Our target was an EthD domain-containing protein from the leotiomyceta fungi. Its binding site spanned a helical stretch, a loop and a strand.

The target had this sequence: MPANATVLYPAEADATFDMSYYLKTHMPLVSEKWGPYGLKDWKVVQFAAAPDGSKPYSVAALLTWDSVESIHKALNSEEAKIVLGDVQNFSNKGPLFLPGDIVGTS

The starting design was an 87-residue minibinder: QKLSKKAKKFIRDRARFRKMAKKSLKKAKKMKNKKKKEKYGKKLKKEAKKMLKKGEKKFGGELEDQISQLRVDVFVLEGNVDKAVKQ

Here is the predicted structure of the unmutated complex.
Amino acid sequence: MPANATVLYPAEADATFDMSYYLKTHMPLVSEKWGPYGLKDWKVVQFAAAPDGSKPYSVAALLTWDSVESIHKALNSEEAKIVLGDVQNFSNKGPLFLPGDIVGTS
Amino acid sequence: QKLSKKAKKFIRDRARFRKMAKKSLKKAKKMKNKKKKEKYGKKLKKEAKKMLKKGEKKFGGELEDQISQLRVDVFVLEGNVDKAVKQ
């Protein structure tokens, strides 16, 4: 069953995020390292503040995978150290990683 | 959903470790002695890996989602430590 991993970066007052590095360097690295484990594509969302002015997250990556098992294999891989070790180059906050089955599409 | 007492304890230990790791990383960033900083960073990474291995071995089924997030957190921390000691 195909799966999605949503990767969320917090928007806290002291959070920093380098979108240019993320798009130009990190996400291509993710494709290179995790493509062999079943990563199919990605989308990056830059959030606006909610109408009430709150913004709990600033950025999401939406990662489409062959399955939830593919996600777990990628997280357990040696390549995961490279991919997640790169976070310090674009974010001073660690992400929330939310895997799940894709149970519906258009 | 009712977690075992051991699983609840692990969640608390993980939360305590997270707070301690954040403080330890700040301390490492302030250290002036490069060799001492490197040793301190290696110890922090070793403690983090130990927490992850314990979680995977004992709670991989019961706390699968929490262990997946712990794995993410540990690898991110290792990168942060490497950057802090590279100074």
């Amino acid at each position: 069953m195909p799966a999605n991993a949503t990767v969320l970066y917090p928007a806290e007052a002291d959070a920093t995020f380098d979108m240019s590095y993320y798009l130009k360097t990190h996400m291509p690295l993710v494709s290179e390292k995790w493509g062999p484990y079943g990563l199919k594509d990605w989308k990056v969302v830059q959030f606006a503040a909610a109408p009430d002015g709150s913004k709990p997250y600033s950025v999401a990556a939406l990662l489409t995978w062959d399955s939830v098992e593919s996600i777990h294999k990628a997280l357990n891989s040696e390549e995961a150290k490279i991919v997640l070790g790169d976070v310090q180059n674009f974010s001073n906050k660690g992400p929330l990683f939310l895997p799940g089955d894709i149970v519906g599409t258009s | 959903q009712k977690l075992s007492k051991k699983a609840k304890k692990f969640i608390r230990d993980r939360a305590r470790f997270r707070k301690m790791a954040k403080k330890s990383l700040k301390k490492a960033k302030k250290m002036k002695n490069k060799k001492k900083k490197e040793k301190y960073g290696k110890k922090l990474k070793k403690e983090a890996k130990k927490m992850l291995k314990k979680g995977e071995k004992k709670f991989g089924g019961e706390l699968e989602d929490q262990i997946s997030q712990l794995r993410v957190d540990v690898f991110v921390l290792e990168g942060n430590v490497d950057k802090a000691v590279k100074q």

Every structure, and every verdict on whether a mutation helped or hurt binding, came from computation rather than measurement.

On the target, the helical stretch ran from H72 to Q88, the loop from S91 to P95, and the strand from L96 to P99. The binder met them with its third helix. Binder E64 lay against target H72, and binder R71 against target N76. The binder's V72, F75 and V76 covered a largely nonpolar patch around target L84, while its Q69 and K83 hydrogen-bonded to the target backbone. Each step began from the best design so far, which I'll call the parent sequence.

The first step was N80->F, and as a result predicted affinity was gained. The binder's asparagine had only grazed target Q88. The phenylalanine lay against target V87, Q88 and the loop from S91 to G94, and binder V76 picked up target P95. A broad ring probably covered surface that the small amide had left open. This became the parent sequence.

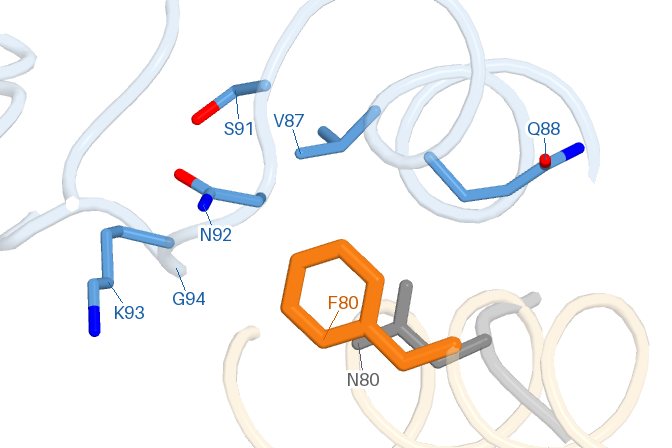
Here is N80->F, with the old side chain gray, the new one orange, and target V87, Q88 and S91 through G94 blue. Only one of the repeated predictions is pictured each time, with dashes for its possible hydrogen bonds; only those that persist from model to model count as bonds in the text.

Next came G79->Y, which, judged against the parent sequence, conferred greatly diminished predicted binding. The glycine had sat just within reach of target G85 and Q88. Tyrosine pressed on both and hydrogen-bonded to the backbone of target K81, but binder F75 lost target A80 and binder V76 lost target L84. Bulk here may have wedged the helices apart.

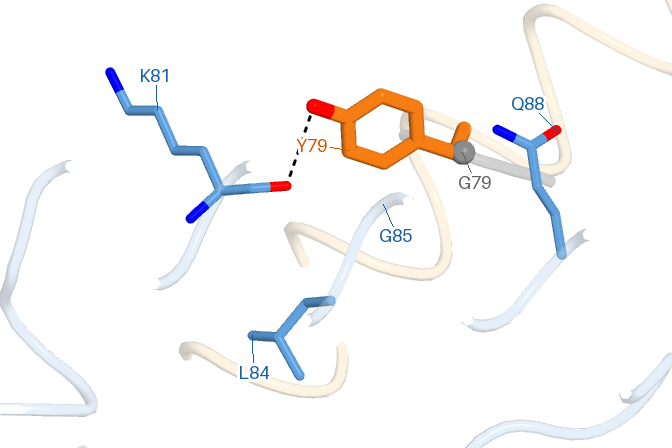
This view shows G79->Y with target K81, L84, G85 and Q88.

In this binder, the third step, V76->M, sharply reduced modelled binding. Methionine kept valine's contacts with target L84, V87 and P95 and reached G94 as well. Binder Q69 gained packing against target F97, while binder F80 slipped off target S91. The longer chain perhaps crowded the loop where that ring rested.

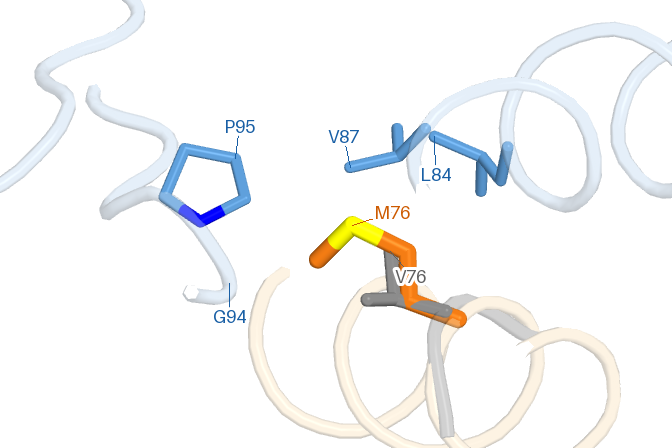
Target L84, V87, G94 and P95 accompany V76->M.

With A7->E and S68->P together, the prediction was a less avid binder. Position 7, in the binder's first helix, had no lasting target contact either way. Proline at 68 leaned on target L75, which serine had only brushed, but binder E64 let go of target H72 and binder V76 of target P95. Proline lacks the amide hydrogen that a helix relies on, so distortion was plausible, although neither mutation was tried alone.

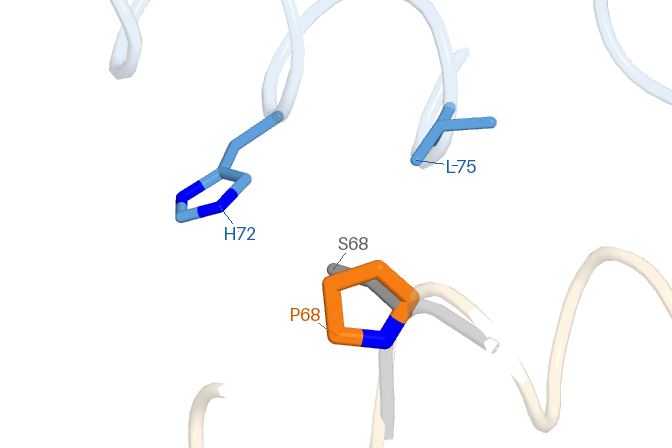
Here S68->P appears with target H72 and L75.

As a result of D73->N, in step five, computed affinity was neither appreciably gained nor lost. Both side chains merely skimmed target P95. Binder K22 no longer sat near the similarly charged target K93, but that brought no evident benefit, and the parent sequence stayed as it was.

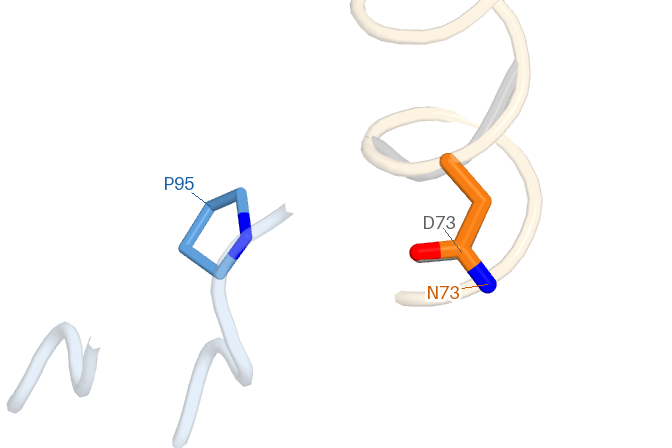
This is D73->N beside target P95.

Step six, F80->I, conferred weaker predicted binding than the parent sequence had. Where the ring had spread across the target's loop, isoleucine only grazed target Q88 and N92, and binder V76 lost target P95. Being hydrophobic was apparently not enough at this position.

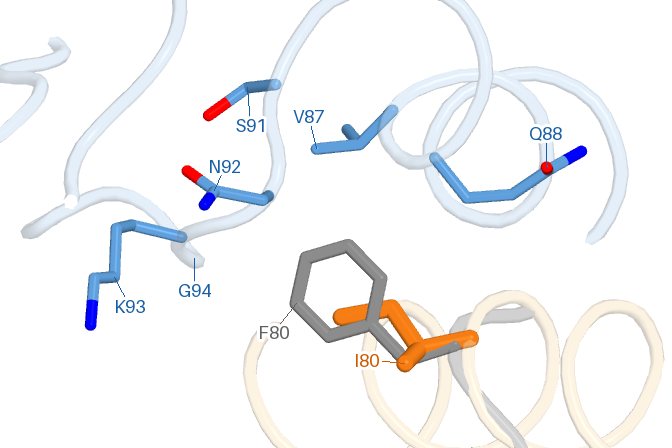
The mutation F80->I is drawn with target V87, Q88 and S91 through G94.

At the same position, F80->V reduced modelled binding. Of the ring's partners, valine retained only target Q88. Binder K83 also lost its hydrogen bond to that residue's backbone, and binder V76 came off target P95. Short, branched side chains seemed unable to span the distance to the loop.

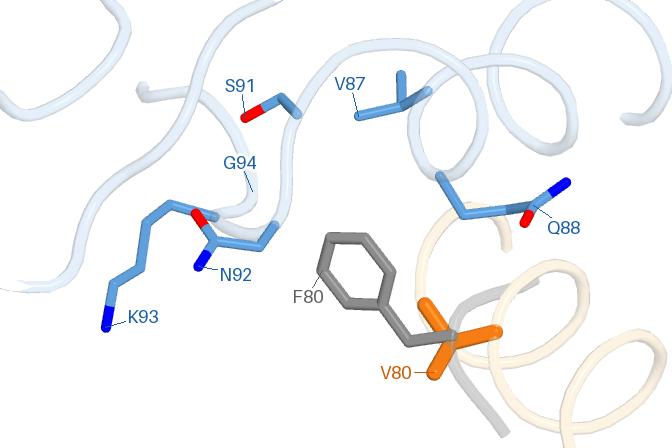
Here is F80->V with target V87, Q88 and S91 through G94.

With R71->M, the binder was expected to bind much as before. Arginine had hydrogen-bonded to the backbone of target L75 and rested against target N76. Methionine gave up the bond and lay against both residues, so nonpolar contact may have made up the difference. Binder V76 lost target P95 here too, without apparent cost. The mutation was not kept.

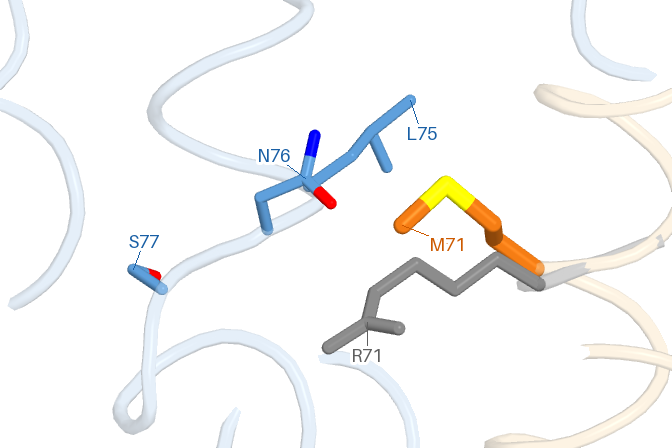
Target L75, N76 and S77 are shown with R71->M.

Step nine paired Q69->F with K83->N, and predicted affinity fell as a result. Binder Q69 had hydrogen-bonded to the backbone of target P95 and F97 and touched L96; phenylalanine instead lay against target L75, F97 and P99. Asparagine at 83 still touched target Q88 but lacked lysine's backbone bond. Nearby, binder V72 lost target F97, and binder D65 replaced E64 in bonding to target H72. Both mutations removed backbone hydrogen bonds, so this step alone could not divide the blame.

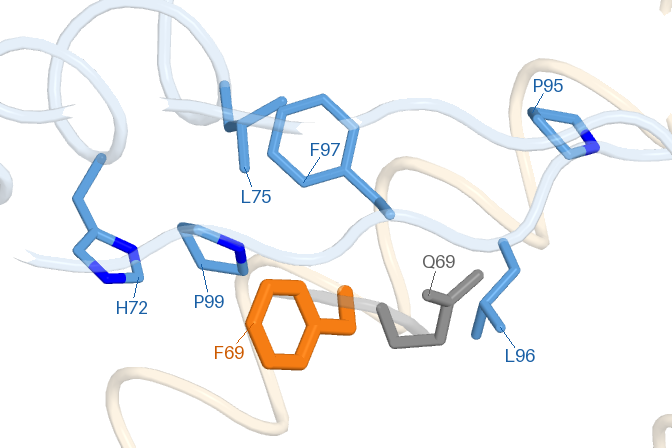
This view shows Q69->F with target H72, L75, P95, L96, F97 and P99.

Judged against the parent sequence, Q66->A with F75->Y conferred essentially no change in computed binding. Binder position 66 had no persistent target partner, and tyrosine at 75 covered target A80, K81 and L84 just as phenylalanine had. The hydrogen bond to target H72 again passed from binder E64 to D65, suggesting that this exchange could be tolerated. Neither mutation went forward.

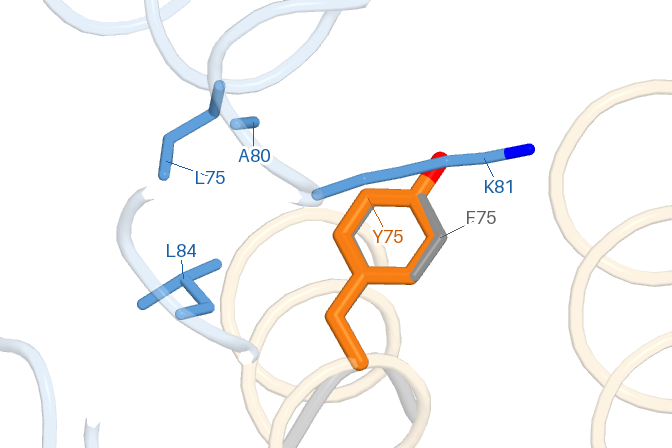
Here F75->Y appears with target L75, A80, K81 and L84.

Combining R71->K with F75->Y did not noticeably alter predicted binding. Lysine reversed arginine's arrangement, resting on target L75 and hydrogen-bonding to target N76, while the ring at binder position 75 kept its partners. Both mutations preserved the character of the side chain, which probably explained the even result. The parent sequence stood.

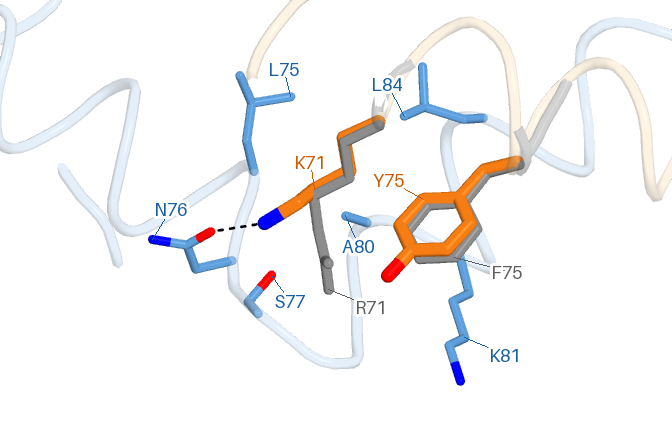
Both R71->K and F75->Y are drawn with target L75, N76, A80, K81 and L84.

With V72->T and F75->Y, the binder was expected to hold the target less avidly. Tyrosine again kept the ring's contacts. Valine at 72 had touched target L84 and F97, whereas threonine retained only L84. Threonine is shaped like valine but has a hydroxyl in place of a methyl, a poor match for such greasy neighbours. Since the tyrosine had been tolerated in other pairs, threonine was the likelier cause, though it was not tested alone.

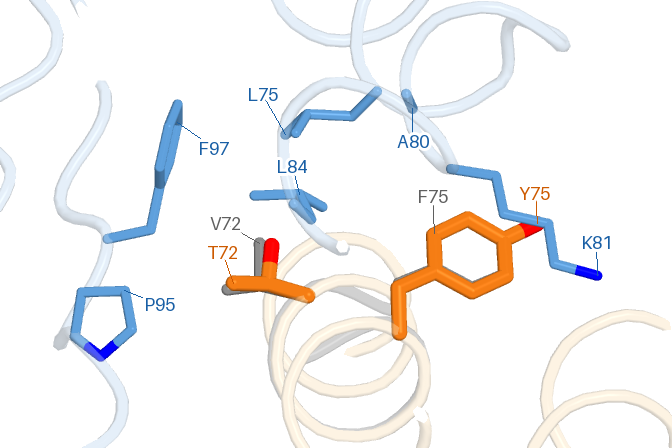
Target L75, A80, K81, L84, P95 and F97 accompany V72->T and F75->Y.

Step thirteen was R16->K, and modelled affinity stayed about level. This exchanged one positive residue for another in the binder's first helix, where neither had a regular partner on the target. It was not carried forward.

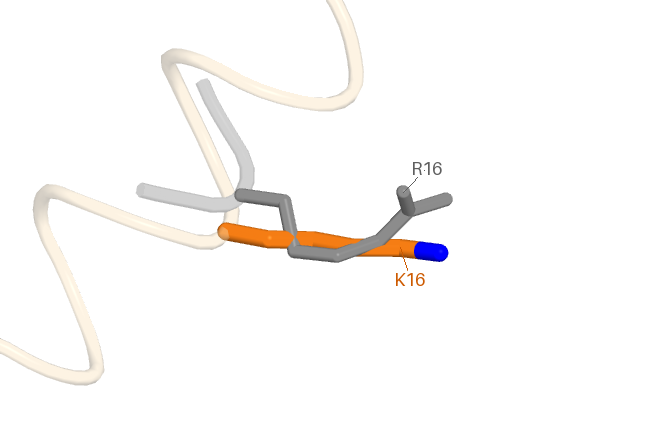
This is R16->K, with no target residue near enough to draw.

Compared with the parent sequence, F80->Y conferred about the same predicted binding. Tyrosine stayed against target Q88, S91 and N92 and hydrogen-bonded to the backbone of S91 and K93. It gave up packing against target V87, K93 and G94, and binder V76 lost target P95. The new bonds may have offset those losses. Either aromatic ring seemed to suit the loop, and phenylalanine was retained.

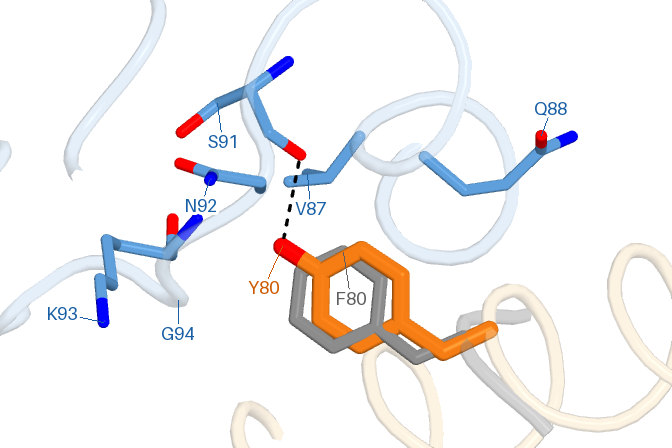
Here F80->Y is shown with target V87, Q88 and S91 through G94.

In step fifteen, V76->I lowered computed binding. Isoleucine touched the same target residues as valine, L84, V87 and P95, so its own contacts did not explain the result. Elsewhere, binder Q69 lost its bond to the backbone of target P95 and traded packing on target L96 for F97, while binder V72 gained target L75. Even one extra carbon may have shifted how the helix sat.

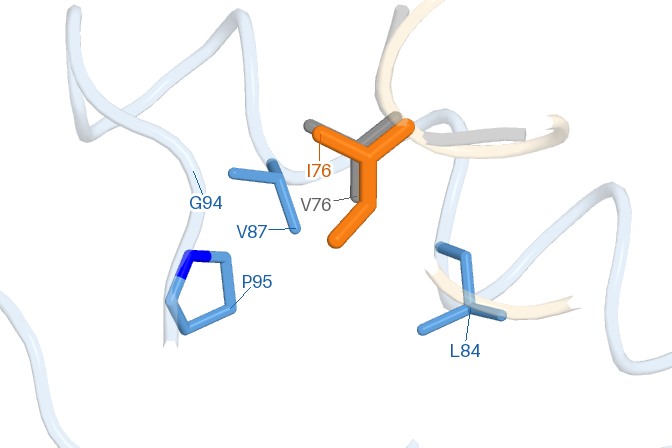
The mutation V76->I appears with target L84, V87, G94 and P95.

With Q69->F on its own, the binder was predicted to bind less avidly. The ring met target F97 and P99, but glutamine's backbone hydrogen bonds were gone, and binder V72 again lost target F97. Gains by binder D65 at target H72 and binder S68 at target L75 did not rescue it. This mutation was thus unfavorable even without K83->N, probably because exposed backbone needs a polar partner, which a phenyl ring cannot be.

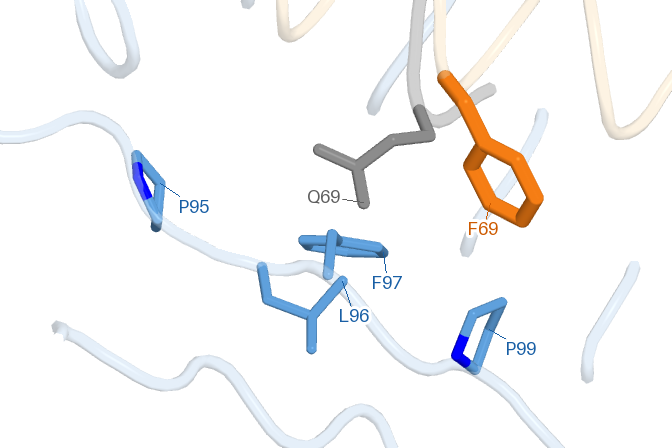
This view shows Q69->F with target P95, L96, F97 and P99.

As a result of R71->K alone, expected affinity was essentially neither gained nor lost. Lysine once more replaced arginine's bond to the backbone of target L75 with packing there and a bond to target N76. That backbone bond looked dispensable, and the parent sequence was unchanged.

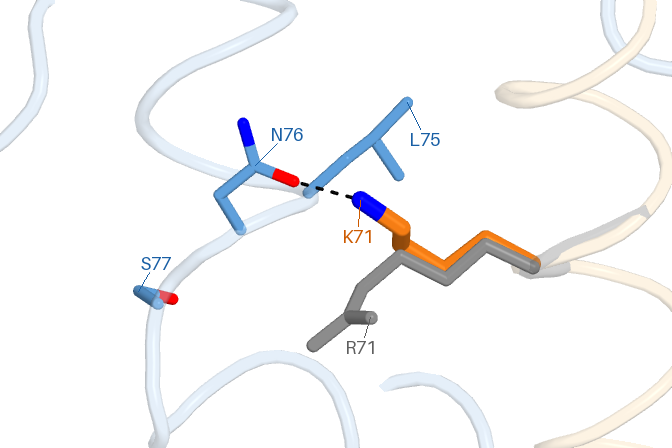
Target L75, N76 and S77 are drawn with R71->K.

Judged against the parent sequence, S68->L with R71->I conferred improved predicted binding. Serine had scarcely reached target H72 and L75, and leucine settled against both. Isoleucine also lay against target L75, giving up arginine's backbone bond and its contact with target N76, while binder V76 lost target P95. A helical turn apart, the two new side chains plausibly buried the target's leucine together, though neither could be credited alone. Both were kept.

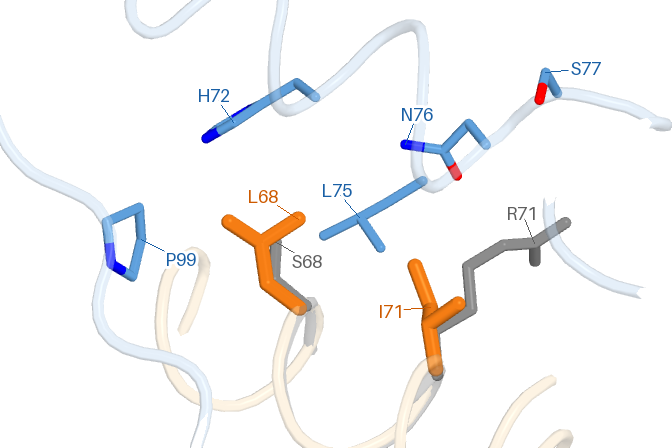
Here are S68->L and R71->I with target H72, L75, N76, S77 and P99.

That made the overall best design the one carrying S68->L, R71->I and N80->F. Its predicted binding was far better than the starting design's, and its interface was modelled with confidence.

This was its sequence: QKLSKKAKKFIRDRARFRKMAKKSLKKAKKMKNKKKKEKYGKKLKKEAKKMLKKGEKKFGGELEDQILQLIVDVFVLEGFVDKAVKQ

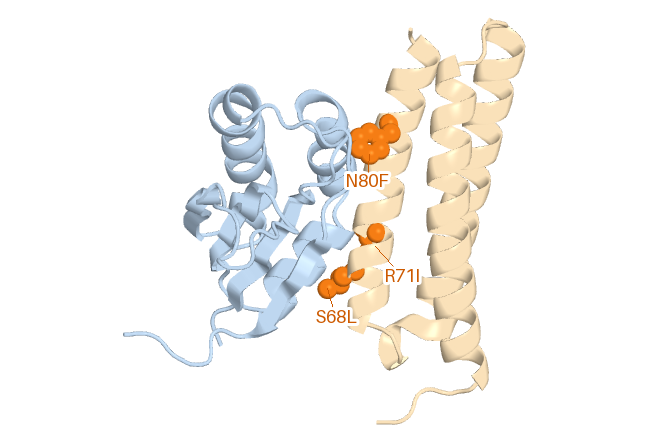
The whole final complex is shown with the target pale blue, the binder pale orange, and side chains that differ from the start as orange spheres.

So what did this target want? The predictions favored a helix with a closely fitted nonpolar center: valines at binder positions 72 and 76 and an aromatic ring at 75, all around target L84. On one side they favored phenylalanine or tyrosine at binder position 80, against the target's loop. On the other they favored the binder's L68 and I71 as a pair over target L75. The best design also kept its polar anchors, with binder Q69 bonding to the backbone of target P95 and F97, binder K83 to that of target Q88, and binder E64 to target H72, though only Q69 was tested alone.

The predictions disfavored a bulky ring in place of binder G79, larger side chains at 76, short branched ones at 80, and trading the glutamine at 69 for a ring. Less certainly, they also argued against proline at 68 and a hydroxyl at 72. Added nonpolar surface seemed to pay where the target had room for it and the existing backbone bonds from Q69 stayed intact.